# A helical minibinder against a MazG-like protein from Myxococcota

The target is an NTP pyrophosphohydrolase MazG putative catalytic core domain-containing protein from Myxococcota, possibly represented here by a single domain.

Target sequence: MKASVIRKLAKEHTLEELEAGAESIAENETDTLGVEGDDLGEKLTHVMLAIRIVSRMNAGEDLKDAFRAEMSAVREILENE

Starting binder, 78 residues: MRLFRLLRKLAKFFVRRFKEKGLGELAEKLEEILERLMEEEEREEGEEEEAFDKFLTAMAAIAYAYRQMRSIEKKAKQ

Modelled complex:
């Protein structure tokens, strides 16, 4: 998982674009966003995290806080599973 | 709803990939999470957004754990 990839996606795309990109990877195995990497699963994971970050930013969080909150939520789920 | 349709597509993608990689237990766990969320689809709009956020984060966490497990397996085969 690469913070620079997620940050770039969150800065360059709207929520709608990220959602469409995630759908394209999942249904068509096609990356319409140009996500860095060569593994579609990793690309999709980065897009999913970017969706969460942009959603938080649209609700008023800045990028740094949104990223930190999302990573904390991911860690919390992994510890409870 | 639009968000749950997206969630179903994302879940199907990872279920397929987990099965292809021999991680059937992760695939079953993901299917259980999705089924639980779909049972809640008649909830109000605020609950729908919360369920979407929780599932999306759970999907990311599971995909991340999968990649960590692959890294450990490669080291063990040395």
């Amino acid at each position: 998982m690469k913070a620079s990839v997620i940050r770039k996606l969150a800065k360059e795309h709207t929520l709608e674009e990220l959602e469409a990109g995630a759908e394209s990877i999942a249904e068509n195995e096609t990356d319409t966003l140009g996500v860095e990497g060569d593994d579609l699963g990793e690309k999709l994971t980065h897009v999913m995290l970017a969706i969460r970050i942009v959603s938080r930013m649209n609700a008023g969080e800045d990028l740094k806080d949104a990223f930190r909150a999302e990573m904390s939520a991911v860690r919390e789920i992994l510890e409870n599973e | 709803m639009r968000l749950f349709r997206l969630l179903r597509k994302l879940a199907k993608f990872f279920v397929r990939r987990f099965k292809e990689k021999g991680l059937g237990e992760l695939a079953e766990k993901l299917e259980e999470i999705l089924e639980r969320l779909m049972e809640e689809e008649e909830r109000e709009e605020g609950e729908e957004e919360e369920a979407f956020d929780k599932f999306l984060t759970a999907m990311a966490a599971i995909a991340y754990a999968y990649r960590q497990m692959r890294s450990i397996e490669k080291k063990a085969k040395q």

The site is mostly helical. It combines nonpolar target residues, including Leu44, Met48, Leu49, Ile77 and Leu78, with the basic Arg52 and acidic residues such as Glu19, Glu23, Glu27 and Glu42.

The binder has three helices. Helix 1 lays Leu10, Phe13 and Phe14 around target Leu44, while its Arg2 and Lys9 pair with glutamates. Helix 3 runs from Asp53, beside target Arg52, to Arg67, beside target Glu42. Helix 2 contributes a salt bridge from Lys29 to target Glu81.

All structures here are computed, and each effect on binding is a judgment drawn from the predicted interface, not a measurement. Every trial edits the best design so far, called the parent, and is compared with it.

## Trial 1: D53Q

With D53Q in helix 3, predicted affinity is higher. Binder Asp53 lies against target Arg52, forming a salt bridge and a backbone hydrogen bond. Glutamine gives up the charge pair but still packs against Arg52, and it hydrogen bonds to both that residue and target Ser55. Binder Ala61 also gains contact with target Val74. The longer amide, able to donate and accept hydrogen bonds, may fit this polar patch better than a short carboxylate. D53Q is carried forward.

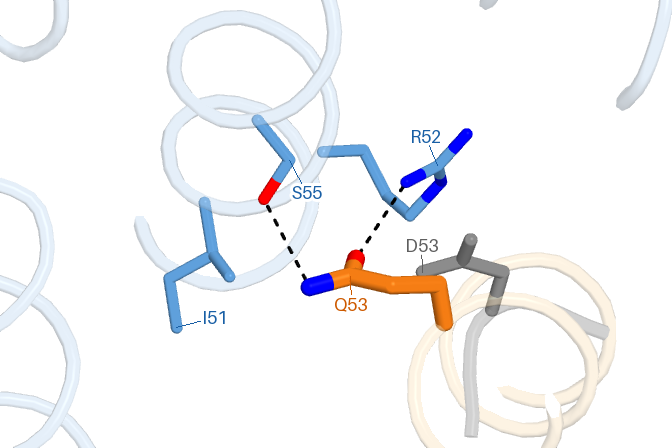
D53Q, with the old side chain in gray, the new one in orange, and target Ile51, Arg52 and Ser55 in blue. In every panel, a dashed line is a polar contact in that particular model; only those that persist from model to model count as bonds in the text.

## Trial 2: L6I and F14L

The helix 1 pair L6I and F14L is computed to be strongly unfavorable. In the parent, Leu6 rests against target Glu19 and Glu23, and Phe14 covers target Leu44 and Met48. The variant cannot be placed reliably on the target, so its contacts are unknown. Leucine may fail to fill the space of the aromatic ring, and β-branched isoleucine may sit less easily in the helix, but the effects cannot be separated. The parent stays.

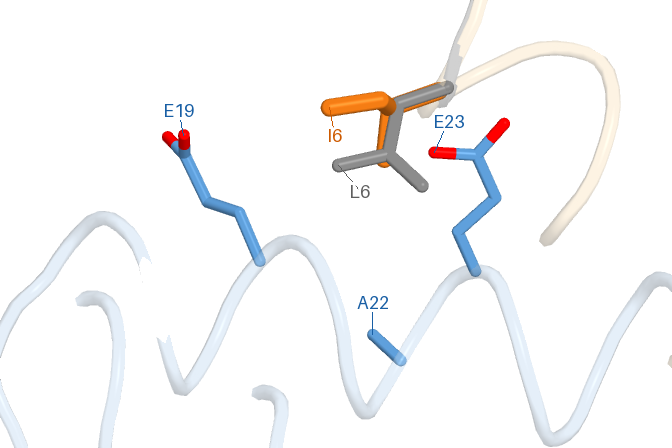
L6I beside target Glu19, Ala22 and Glu23.

## Trial 3: S71A

S71A, late in helix 3, leaves predicted affinity about the same. Neither serine nor alanine makes a persistent contact with the target, so the hydroxyl appears to have no role at the interface. The edit is not kept.

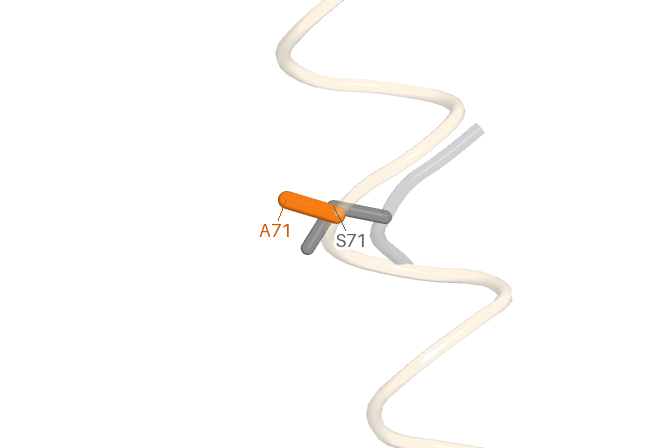
S71A, with no target residue close enough to draw.

## Trial 4: L7M, E47T and K75A

Together, L7M, E47T and K75A are computed to be favorable. The positions lie in helix 1, a loop and helix 3, respectively, and none engages the target steadily before or after. Elsewhere, binder Leu10 loses its packing with target Met48, and binder Ala61 with target Val74. The contacts do not explain the gain. An effect on the binder's own fold is possible, though no single edit can be credited. All three enter the parent.

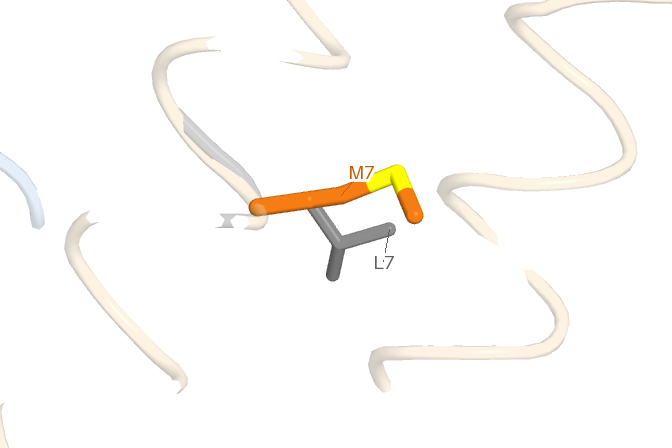
L7M, with no target residue within drawing range.

## Trial 5: Y64Q and A65R

Y64Q and A65R, neighbors in helix 3, give higher predicted affinity. Gln64 preserves the packing that tyrosine makes with target Met1 and Leu78, so those contacts need no aromatic ring. Binder Ala65 only grazes Leu78, whereas Arg65 lies against target Leu78 and Glu81 and hydrogen bonds to the Leu78 backbone.

Arginine plausibly suits this spot because its long chain can cover nonpolar surface while its tip reaches a carbonyl near the end of a target helix. Neither edit is tested alone, however, so the gain belongs to the pair. Both are kept.

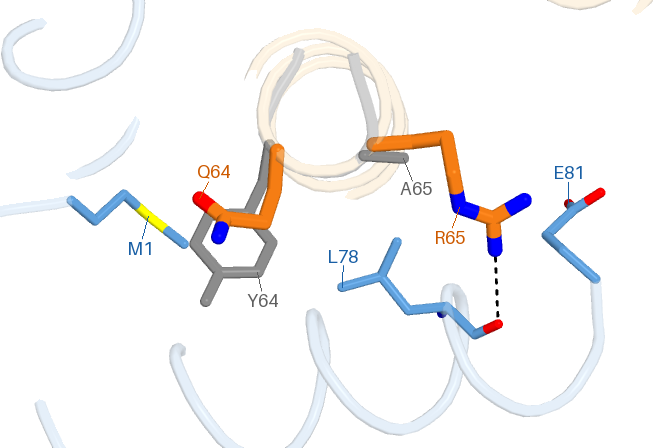
Y64Q and A65R with target Met1, Leu78 and Glu81.

## Trial 6: K21D and A58I

Combining K21D in helix 1 with A58I in helix 3 is computed to be roughly neutral. Position 21 has no lasting target contact with either charge, and Ile58, like the alanine it replaces, only brushes target Ile77. Binder Arg17 gains a salt bridge to target Glu29, while binder Phe14 loses contact with target Gly41. The parent is retained.

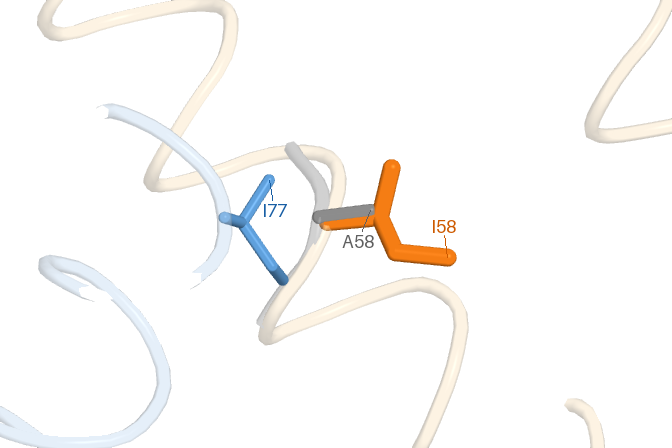
A58I next to target Ile77.

## Trial 7: L10I, L34H and A58I

After L10I, L34H and A58I, one edit in each helix, predicted affinity is essentially unchanged. Binder Leu10 packs against target Ala22 and Leu44, but isoleucine makes only glancing contact with target Ala26, Leu44 and Met48. Binder Ile58 now settles against target Ile77, and position 34 has no steady target partner in either form. These shifts in nonpolar packing bring no net benefit, and none of the edits is kept.

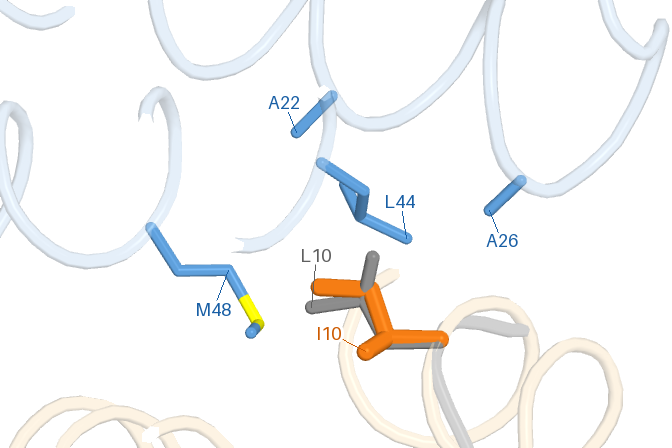
L10I among target Ala22, Ala26, Leu44 and Met48.

## Trial 8: L6M and K29N

L6M in helix 1 and K29N in helix 2 make little difference to predicted affinity. Methionine keeps leucine's contact with target Glu19 but not with Glu23. The shorter, neutral Asn29 loses both the packing and the salt bridge with target Glu81. That ion pair may be worth little because water competes for it. The parent stands.

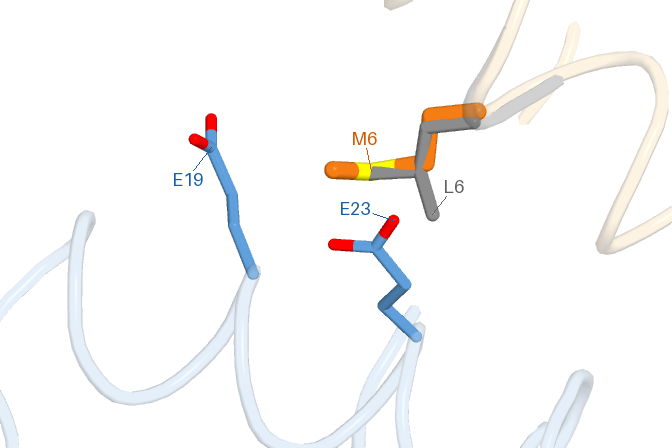
L6M alongside target Glu19 and Glu23.

## Trial 9: R8G

R8G in helix 1 is computed to be about neutral. Neither residue holds a contact with the target, although binder Phe14 loses its packing against target Gly41. Glycine generally destabilizes helices, but no such cost is evident in this prediction. The edit is dropped.

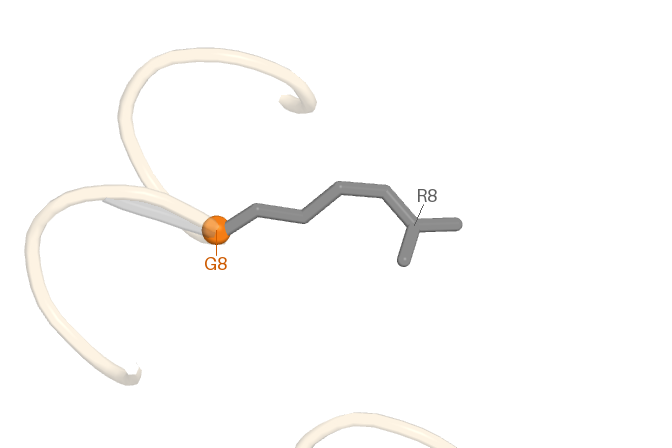
R8G, with no target residue near enough to show.

## Trial 10: L10I

L10I alone leaves predicted affinity close to the parent's. Again, leucine's packing with target Ala22 and Leu44 gives way to light contact with Ala26, Leu44 and Met48. Binder Arg17 gains a salt bridge to target Glu29, and binder Ala63 loses contact with target Thr45. This helix 1 position seems to tolerate a differently branched nonpolar side chain of equal size. Leu10 remains.

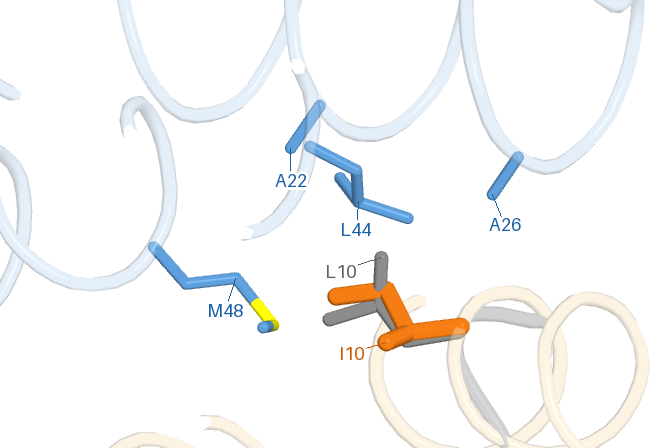
L10I facing target Ala22, Ala26, Leu44 and Met48.

## Trial 11: A58I

On its own, A58I has no appreciable effect on predicted affinity. Both side chains merely skim target Ile77, and binder Phe14 loses contact with target Gly41. This helix 3 position probably lies at the rim of the interface, where extra bulk fits but buries little. Alanine is retained.

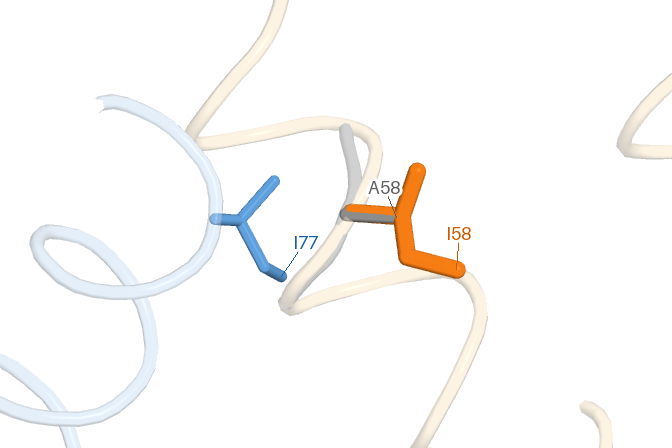
A58I and target Ile77.

## Trial 12: L10E and A61Y

With L10E in helix 1 and A61Y in helix 3, predicted affinity is far lower. In the parent, Leu10 meets target Ala22 and Leu44, and Ala61 fits against target Ile77 and Leu78. No dependable bound arrangement emerges for the variant. Unlike the tolerated isoleucine, glutamate would bring a charge onto nonpolar surface, while tyrosine may overfill a space that suits a methyl group. Either or both could be responsible, and the pair is discarded.

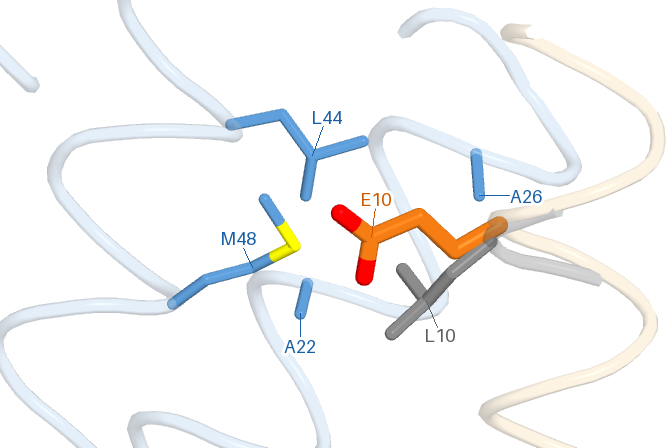
L10E laid onto the parent's pose, with target Ala22, Ala26, Leu44 and Met48.

## Trial 13: K21D

The single edit K21D is computed to be roughly neutral. Neither lysine nor aspartate at this helix 1 position engages the target consistently, which probably explains why reversing the charge matters so little. Lys21 stays.

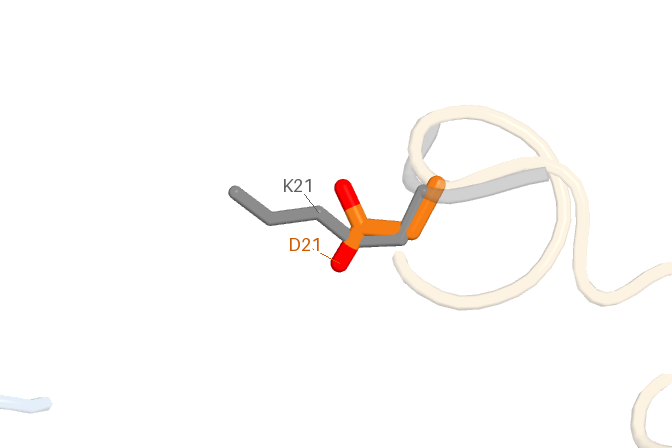
K21D, with no target residue close enough to appear.

## Trial 14: E32K and G46L

E32K in helix 2 and G46L in a loop together yield higher predicted affinity. Neither position makes steady target contact before or after, so the contacts offer no explanation. A more positive binder might complement the acidic residues of the site, or replacing glycine might restrain the loop, but both ideas are conjecture. The pair is carried forward.

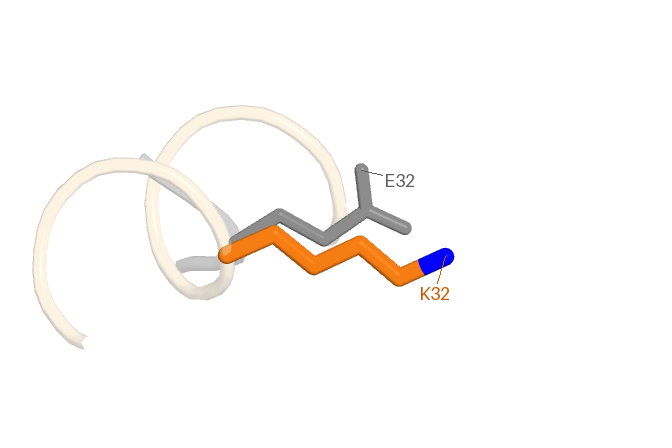
E32K, with no target residue in drawing range.

## Trial 15: E31K and I62L

E31K in helix 2 and I62L in helix 3 leave predicted affinity much as it is. Old and new residues alike lack stable target contacts. This pair also turns a glutamate into lysine, which cautions against reading the previous trial as a general reward for positive charge. Neither edit is adopted.

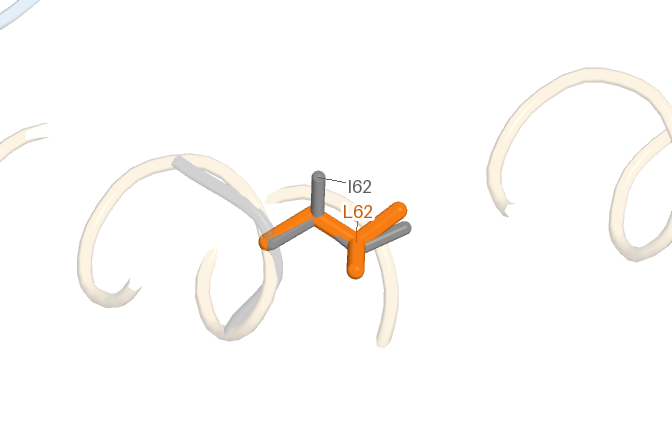
I62L, with no target residue near enough to draw.

## Trial 16: R5N and E40K

For R5N in helix 1 and E40K in helix 2, the computed effect is negligible. Both change the charge at positions without a steady partner on the target, and neither creates one. The parent is unchanged.

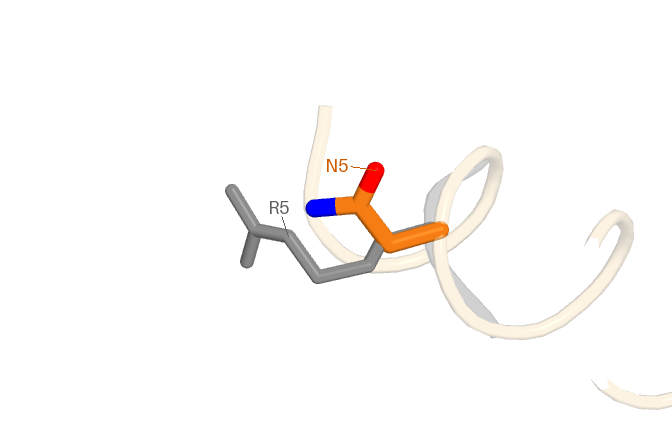
R5N, with no target residue close enough to show.

## Trial 17: L56F and A60R

The helix 3 edits L56F and A60R are computed to be highly unfavorable. In the parent, Leu56 nestles against target Met48, Ile51 and Arg52, and Ala60 sits on target Leu49. The variant has no reliably modelled position on the target. Larger side chains may hold the helices apart, and arginine would also bring a charge against nonpolar surface, though the share of each edit is unknown. Both are rejected.

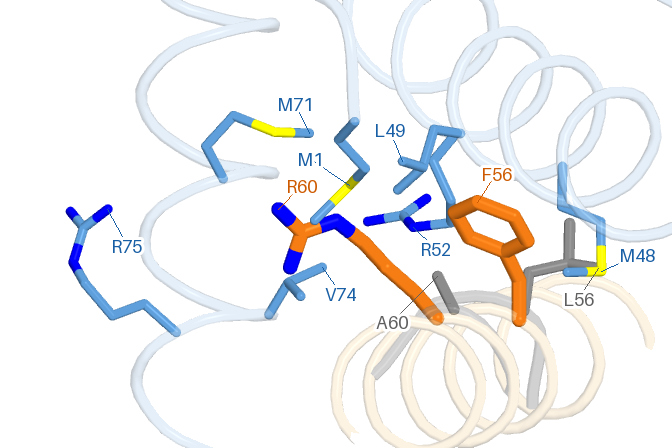
L56F and A60R laid onto the parent's pose, with target residues including Met48, Leu49, Arg52 and Val74.

## The resulting design

The best design is the one from trial 14, carrying L7M, E32K, G46L, E47T, D53Q, Y64Q, A65R and K75A. Its predicted affinity is far higher than that of the starting binder, and its interface is modelled with confidence.

Final sequence: MRLFRLMRKLAKFFVRRFKEKGLGELAEKLEKILERLMEEEEREELTEEEAFQKFLTAMAAIAQRYRQMRSIEKAAKQ

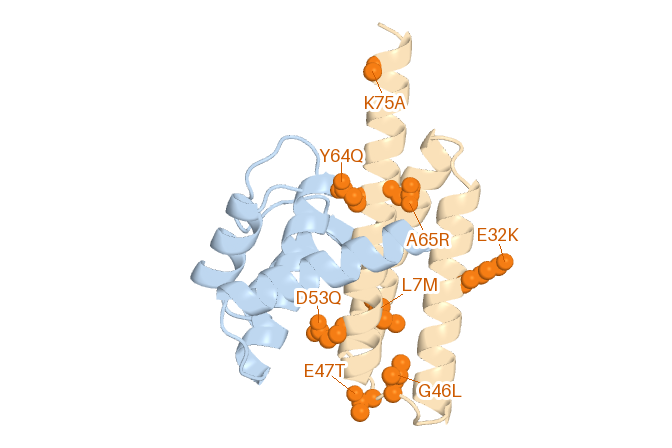
The final complex, with the target in pale blue, the binder in pale orange, and side chains that differ from the start as orange spheres.

## What this target wants from a binder

The predictions favor a closely fitted nonpolar face built from helices 1 and 3. Binder Leu10, Phe13 and Phe14 surround target Leu44, and binder Leu56 and Met59 cover target Met48. Alanines at binder positions 60, 61 and 63 allow a close approach to target Leu49, Ile77, Leu78 and Thr45.

Around that face, they favor long polar side chains: glutamine at binder position 53 for target Arg52 and Ser55, and the binder's Gln64 and Arg65 together near target Leu78. Binder Arg2, Lys9, Arg17 and Arg67 pair with target glutamates, although their individual worth is untested. Some edits away from the interface are also computed to be favorable, for reasons the contacts do not reveal.

The predictions argue against the combinations that disturb the nonpolar fit: a smaller residue at binder position 14 with β-branching at 6, a charge at 10 with a large ring at 61, or an aromatic at 56 with arginine at 60. Isoleucine at 10 or 58 is tolerated but brings no predicted gain.